# Designing a nanobody against a bacterial DUF2203 protein

A tyrosine stands out on one helix of this bacterial DUF2203 domain-containing protein, offering a binder both an aromatic face and a hydroxyl. The binder here is a nanobody (VHH). All structures and binding effects below are computed, and none is measured.

Target: MPLGYPRLFTREEANALLPSLQPLVSEIVQSHSRILAAQPALAPILEKALGNGGSQVAAEVLPDFRRIRACLDAIYKHGVVVKDLGAGLLDFPASRDGELVYLCWRMGEDRVAFWHTPASGFAGRQPL

Starting nanobody: QVQLQESGGGLVQPGGSLRLSCSASGSGFTVEIMGWYRQALGKQRELVANIMSSGITTYIDSVKGRFTISRDNAKNMVYLQMNSLKPEDTAVYFCNAHALILSPSLTLKDYWGQGTQVTVSS

Computed backbone of the complex, before any changes:
Amino acid sequence: MPLGYPRLFTREEANALLPSLQPLVSEIVQSHSRILAAQPALAPILEKALGNGGSQVAAEVLPDFRRIRACLDAIYKHGVVVKDLGAGLLDFPASRDGELVYLCWRMGEDRVAFWHTPASGFAGRQPL
Amino acid sequence: QVQLQESGGGLVQPGGSLRLSCSASGSGFTVEIMGWYRQALGKQRELVANIMSSGITTYIDSVKGRFTISRDNAKNMVYLQMNSLKPEDTAVYFCNAHALILSPSLTLKDYWGQGTQVTVSS
């Protein structure tokens, strides 16, 4: 699918893309875990970033945040939604019976095997 | 932390146009995905369109070709240009933002506007 066009995935397309996405999601989860583990040392830095320009400033001073930012940008260029940094949740926009749904994957799952509506979310996901 | 302000709703005749706007304000966040949902009387809220920070868009089939979503990342603004409006487009339209919160916990959260009424009637 060319960049800049609306993107809807089939199960097969989502599963075919997953090997390219898994390293990016793994990096996000690991970098997020390191940020959480360093919280006492990072709180003053994040407070300065919040006061001085937000996400861009944080990326300049926190290598793990820069890494998360880069991985998110790479995932978003495929038209895939990241729902949770800690759990590594992805949603793939898809169509089911003419309606917009999301194919859902969580890091640790072998393949894309679930779906949910925008309203039901991860908690309401159903097997494909 | 994130506050959404919607504008641009109103009453319009079939075939007419409206432009909805939504701003995300506050500090300590990056808006990853912005979008518009709508809820017609007696129905569930449904996605109308999303736009990612990358510029990738998603539309429901019933609005493709008639509605255009766009965003200004520098201003944290999202717009929905609605052309060729039909009575079935009548609904309350809600702005949505999926934001990365730059707190010590570094989380992704969804925020919603209060809604703006769009009525398409003769």

Residues are numbered sequentially along each chain, not by an antibody scheme. Substitutions are always in the binder, and each variant is compared with the working design, the best so far.

## 1. S27T+T57D+L102M

What does S27T+T57D+L102M, spanning all three CDRs, do?

Result: Predicted binding is essentially unchanged, and the starting design stays. Binder M102 meets target L46 instead of F65, while T27 and D57 find no steady partner. The pose shifts, and new packing elsewhere may offset a lost hydrogen bond from binder H98 to target V82.

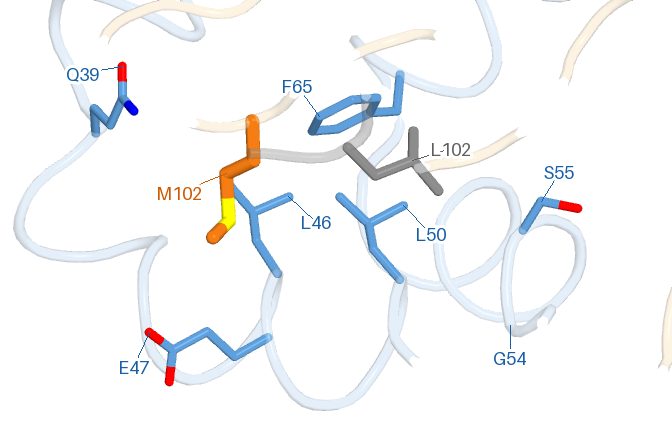
L102M near target L46 and F65, with the old side chain gray, the new one orange and target residues blue. Each close-up shows one of several predicted models, with close polar atoms joined by dashes; the text goes by what most predictions agree on, which may be fewer bonds.

## 2. S105G+L106N

How does CDR3 respond to S105G+L106N?

Result: Predicted affinity falls sharply, and no reliable pose emerges. Both original residues hydrogen-bond to target H32 through their backbones, and L106 also lies against target H32 and F65. Polar asparagine probably suits that surface poorly, and glycine may loosen the loop.

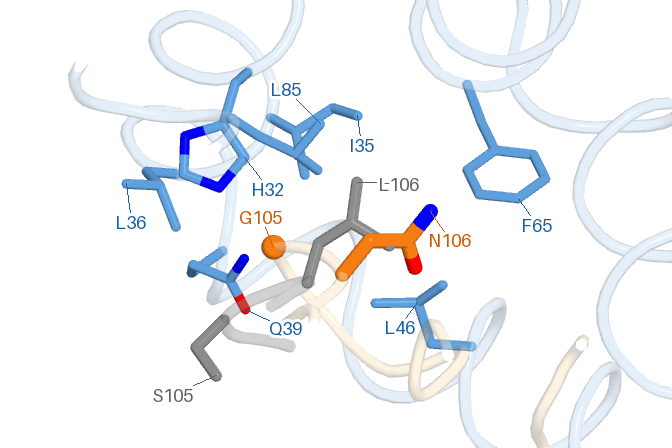
S105G+L106N laid onto the earlier pose, near target H32, I35 and F65.

## 3. S54V+P104V

What follows from S54V+P104V, in CDR2 and CDR3?

Result: Predicted binding is improved, and this becomes the working design. Binder S54 had no steady partner, but V54 rests against target Y76 and K77. V104 keeps proline's backbone hydrogen bond to target Q39 and adds packing there. Binder T57 also gains a bond to the target G4 backbone. Either valine may help by burying more surface.

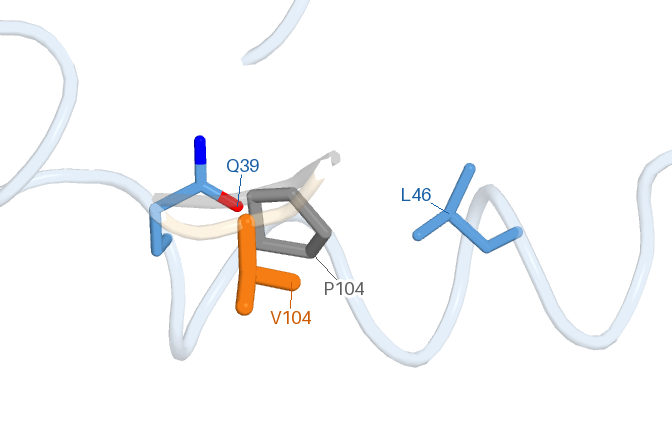
P104V beside target Q39 and L46.

## 4. V104L+L106H

How does V104L+L106H fare in CDR3?

Result: The pair is predicted to be very harmful, leaving the pose uncertain. Binder L106 had nestled among target H32, F65 and L85, where a polar histidine ring may fit badly. A longer side chain beside target Q39 could also contribute.

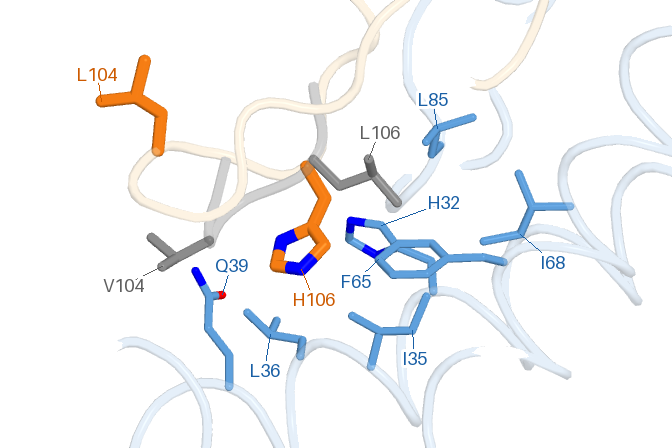
V104L+L106H near target H32, Q39, F65 and L85.

## 5. V54A+L100I

What happens with V54A+L100I, in CDR2 and CDR3?

Result: Predicted binding is greatly reduced. Binder A54 gives up valine's packing with target Y76 and K77 and only grazes D73, probably because it is too short. I100 engages target F65 and L85 more fully than leucine did, but binder V104 and L106 each lose some packing.

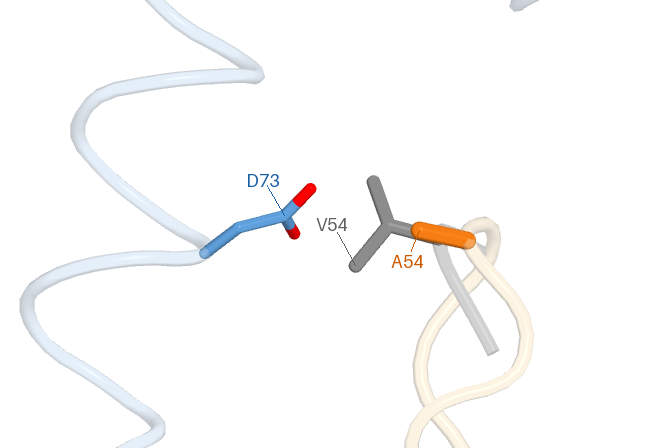
V54A near target D73, with the old binder laid onto the new pose.

## 6. M52R+V104P

What is the effect of M52R+V104P?

Result: It is predicted to weaken binding substantially. In CDR2, R52 hydrogen-bonds to the backbones of target Y76 and G79 but loses methionine's contact with V80 and V81. Binder P104 gives up packing with target Q39. The new bonds may not repay lost nonpolar contact and a partly buried charge.

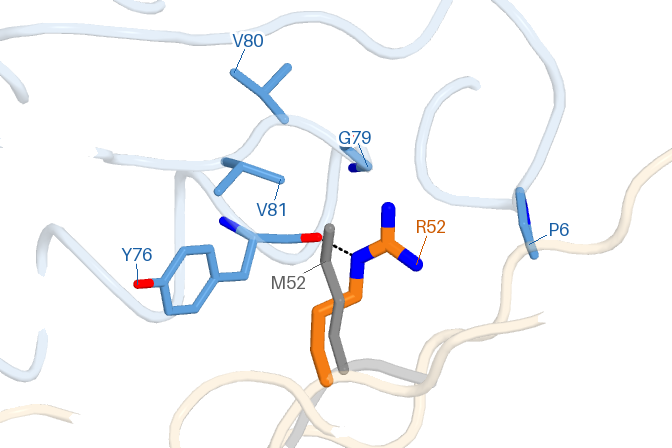
M52R beside target Y76, G79, V80 and V81.

## 7. T58A+L106Y

What comes of T58A+L106Y, in CDR2 and CDR3?

Result: Predicted affinity drops steeply, with no dependable pose. Binder T58 only brushed target P6 and R7, so suspicion falls more on tyrosine, which may be too bulky for leucine's place among target H32, F65 and L85.

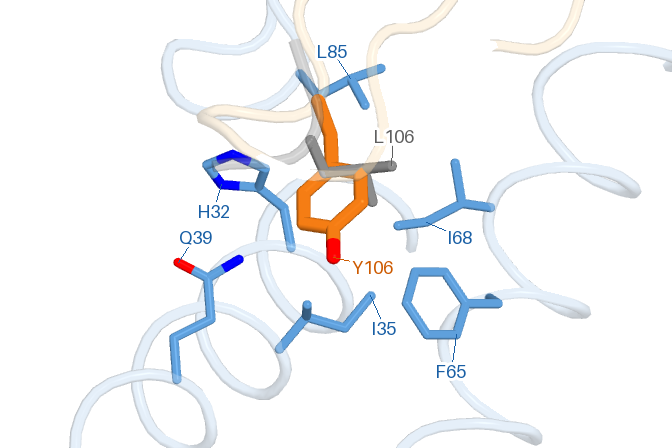
L106Y among target H32, I35, F65 and L85.

## 8. E32L+T57R+V104I

How does E32L+T57R+V104I, with one substitution per CDR, compare?

Result: Predicted binding is much reduced. Binder L32 cannot form glutamate's salt bridge with target R69 and scarcely reaches Y76. R57 loses the hydrogen bond to target G4, while I104 preserves the contacts with target Q39. The lost polar interactions are plausible causes.

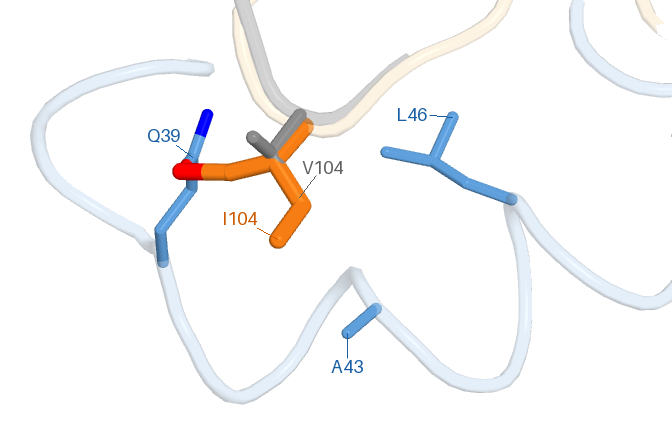
V104I near target Q39, A43 and L46.

## 9. V54Y+T58K

What does V54Y+T58K do in CDR2?

Result: The variant is predicted to be strongly harmful. Binder Y54 touches target D73 and K77 but loses valine's contact with Y76. K58 reaches target G79, while binder T57 loses its bond to target G4. The larger side chains may unsettle the loop.

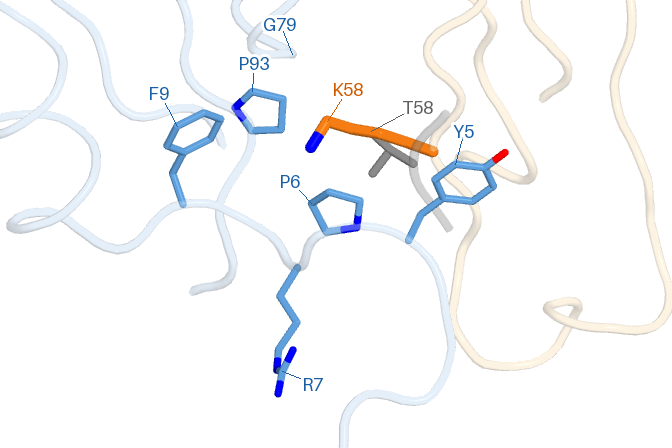
T58K near target P6, R7 and G79.

## 10. S53N+I56V

And S53N+I56V, also in CDR2?

Result: Predicted affinity rises, and both substitutions are carried forward. Binder N53 hydrogen-bonds to target D73, which serine only skimmed; an amide is a good donor for a carboxylate. V56 settles against target K77. These gains, with added packing elsewhere, apparently outweigh T57 losing its bond to target G4 and binder E32 nearing the like-charged D73.

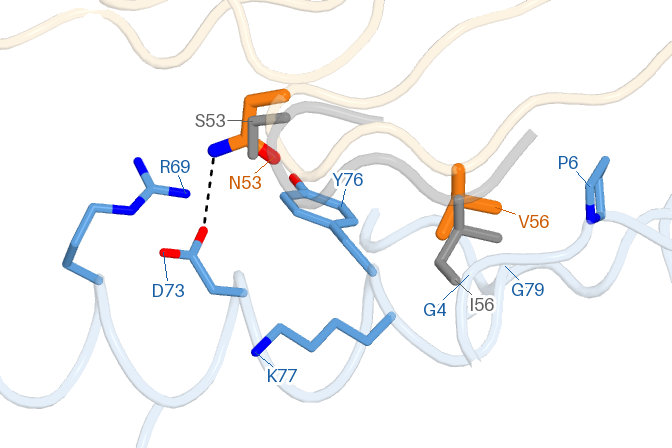
S53N+I56V near target D73, Y76 and K77.

## 11. T30M+L108I

What changes with T30M+L108I, in CDR1 and CDR3?

Result: The pair is predicted to be harmless but no real gain, so it is not kept. Binder M30, like threonine, stays at the fringe near target R69. I108 loses target K83 but retains V82 and L85, which may be the nonpolar contacts that matter.

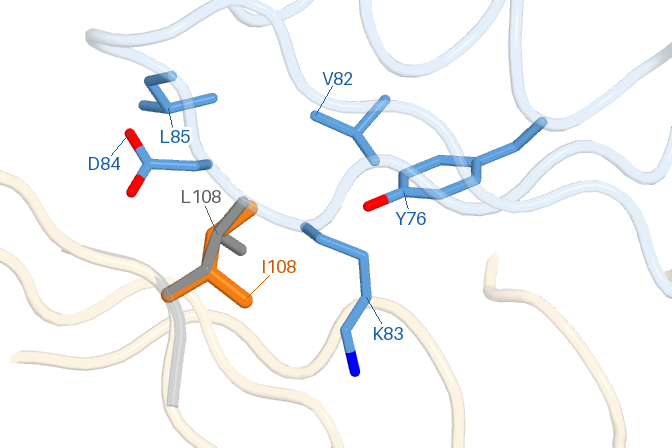
L108I beside target V82, K83 and L85.

## 12. T58L+L100N

Where does T58L+L100N, in CDR2 and CDR3, lead?

Result: Predicted affinity falls a long way. Binder L58 gains packing with target P6, but N100 loses leucine's light contacts with target F65, R69, L72 and L85. The pose shifts, and the bond from binder N53 to target D73 disappears. Even a loosely held leucine may help seat CDR3.

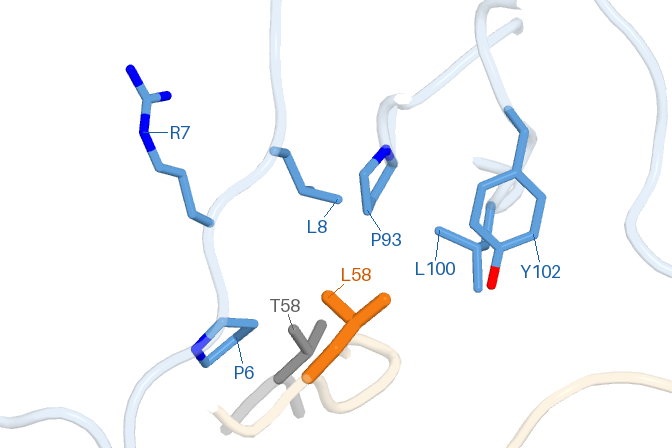
T58L near target P6, R7 and L8.

## 13. G28A+N53S+V56I

What about G28A+N53S+V56I, in CDR1 and CDR2?

Result: Predicted binding is reduced. Binder S53 lacks the hydrogen bond to target D73, whereas I56 still meets target K77 and A28, like glycine, only grazes target L50. This suggests that N53 is valuable, though it is never changed alone.

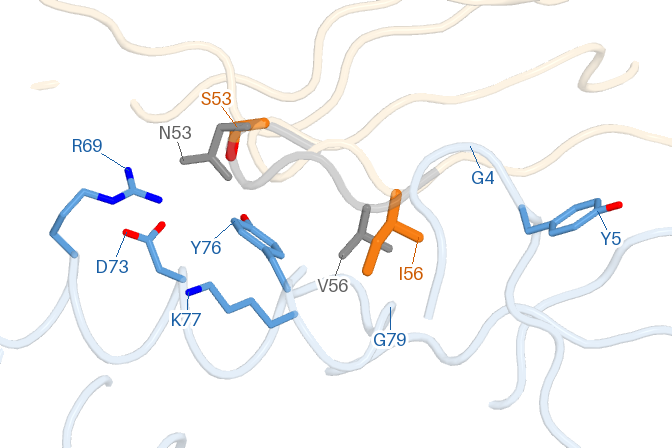
N53S+V56I near target D73, Y76 and K77.

## 14. N50W+L100T+L106K

How does N50W+L100T+L106K, in CDR2 and CDR3, turn out?

Result: It is predicted to weaken binding severely, and no trustworthy pose is found. Binder K106 would put a charge where leucine meets target F65 and L85. T100 is smaller and more polar than leucine, and W50 adds bulk near target Y102, so any of the three may contribute.

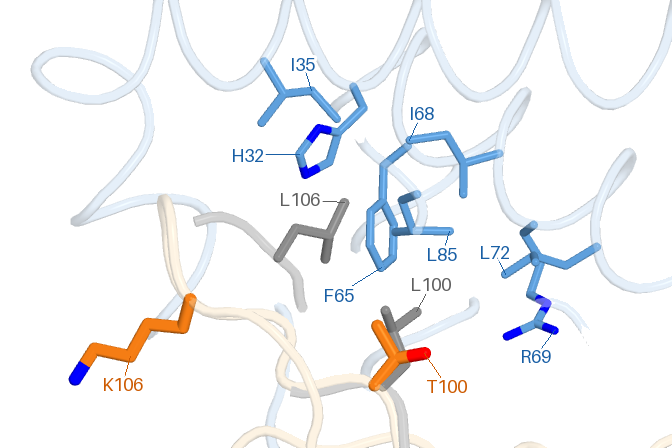
L100T+L106K laid onto the earlier pose, near target H32, F65, L72 and L85.

## 15. I33V+M52F+L102F

What does I33V+M52F+L102F do across the three CDRs?

Result: The trio is predicted to be helpful and becomes the working design. Binder F52 covers target Y76, G79 and V80, as methionine did, and also V81, which the shortened binder residue 33 no longer touches. Binder F102 keeps target F65 and trades L50 for G54 and S55. Flat rings may suit these patches because glycines leave room for close approach.

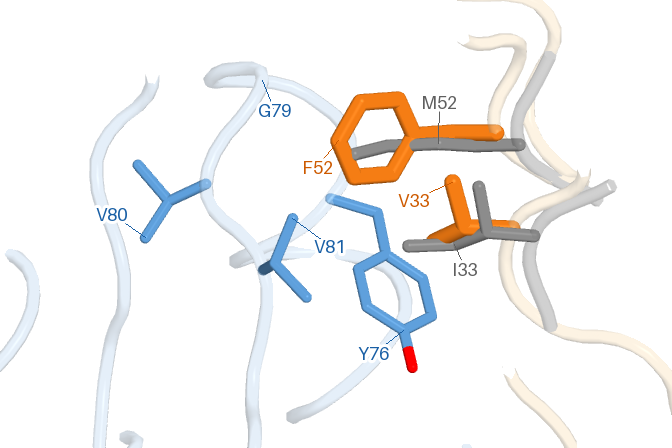
I33V+M52F beside target Y76, G79, V80 and V81.

## 16. E32I+T57Y

What is the outcome of E32I+T57Y, in CDR1 and CDR2?

Result: Predicted binding is markedly reduced. Binder Y57 replaces threonine's bond to target G4, present again in the working design, with packing along G4, Y5 and P6 and backbone bonds to Y5 and R7. However, I32 loses the salt bridge to target R69 and the hydrogen bond to Y76, and binder N53 loses target D73. These losses seem to dominate.

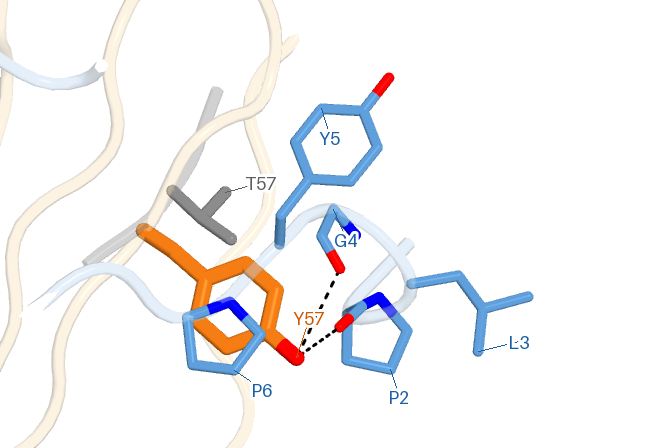
T57Y alongside target G4, Y5 and P6.

## What does this target want from a binder?

The best design is variant 15, which carries I33V+M52F+S53N+S54V+I56V+L102F+P104V. Its predicted binding is far better than the start's, and its modelled interface is confident.

Final nanobody: QVQLQESGGGLVQPGGSLRLSCSASGSGFTVEVMGWYRQALGKQRELVANIFNVGVTTYIDSVKGRFTISRDNAKNMVYLQMNSLKPEDTAVYFCNAHALIFSVSLTLKDYWGQGTQVTVSS

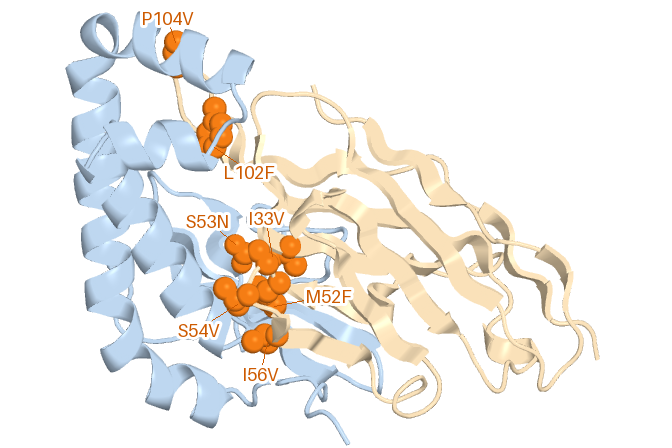
The final complex, with the target pale blue, the binder pale orange and side chains that differ from the start as orange spheres.

Because substitutions come in groups, preferences at single positions are inferences. Around target Y76, the predictions favor an aromatic ring at binder position 52 and compact valines at 54 and 56. Polar partners complete this patch: binder E32 for target R69, and N53 for target D73.

In CDR3, they favor L106 against target H32, F65 and L85, supported by nonpolar L100, F102, V104 and leucine or isoleucine at 108. The final model also retains backbone hydrogen bonds from binder 104–106 to target Q39 and H32, a bond from binder H98 to target V82, and a salt bridge from binder D110 to target K83.

The predictions argue against polar, charged or bulky replacements for binder L106, every one of which comes with an uncertain pose. They also disfavor nonpolar residues at 32, arginine at 52, alanine or tyrosine at 54, and polar residues at 100.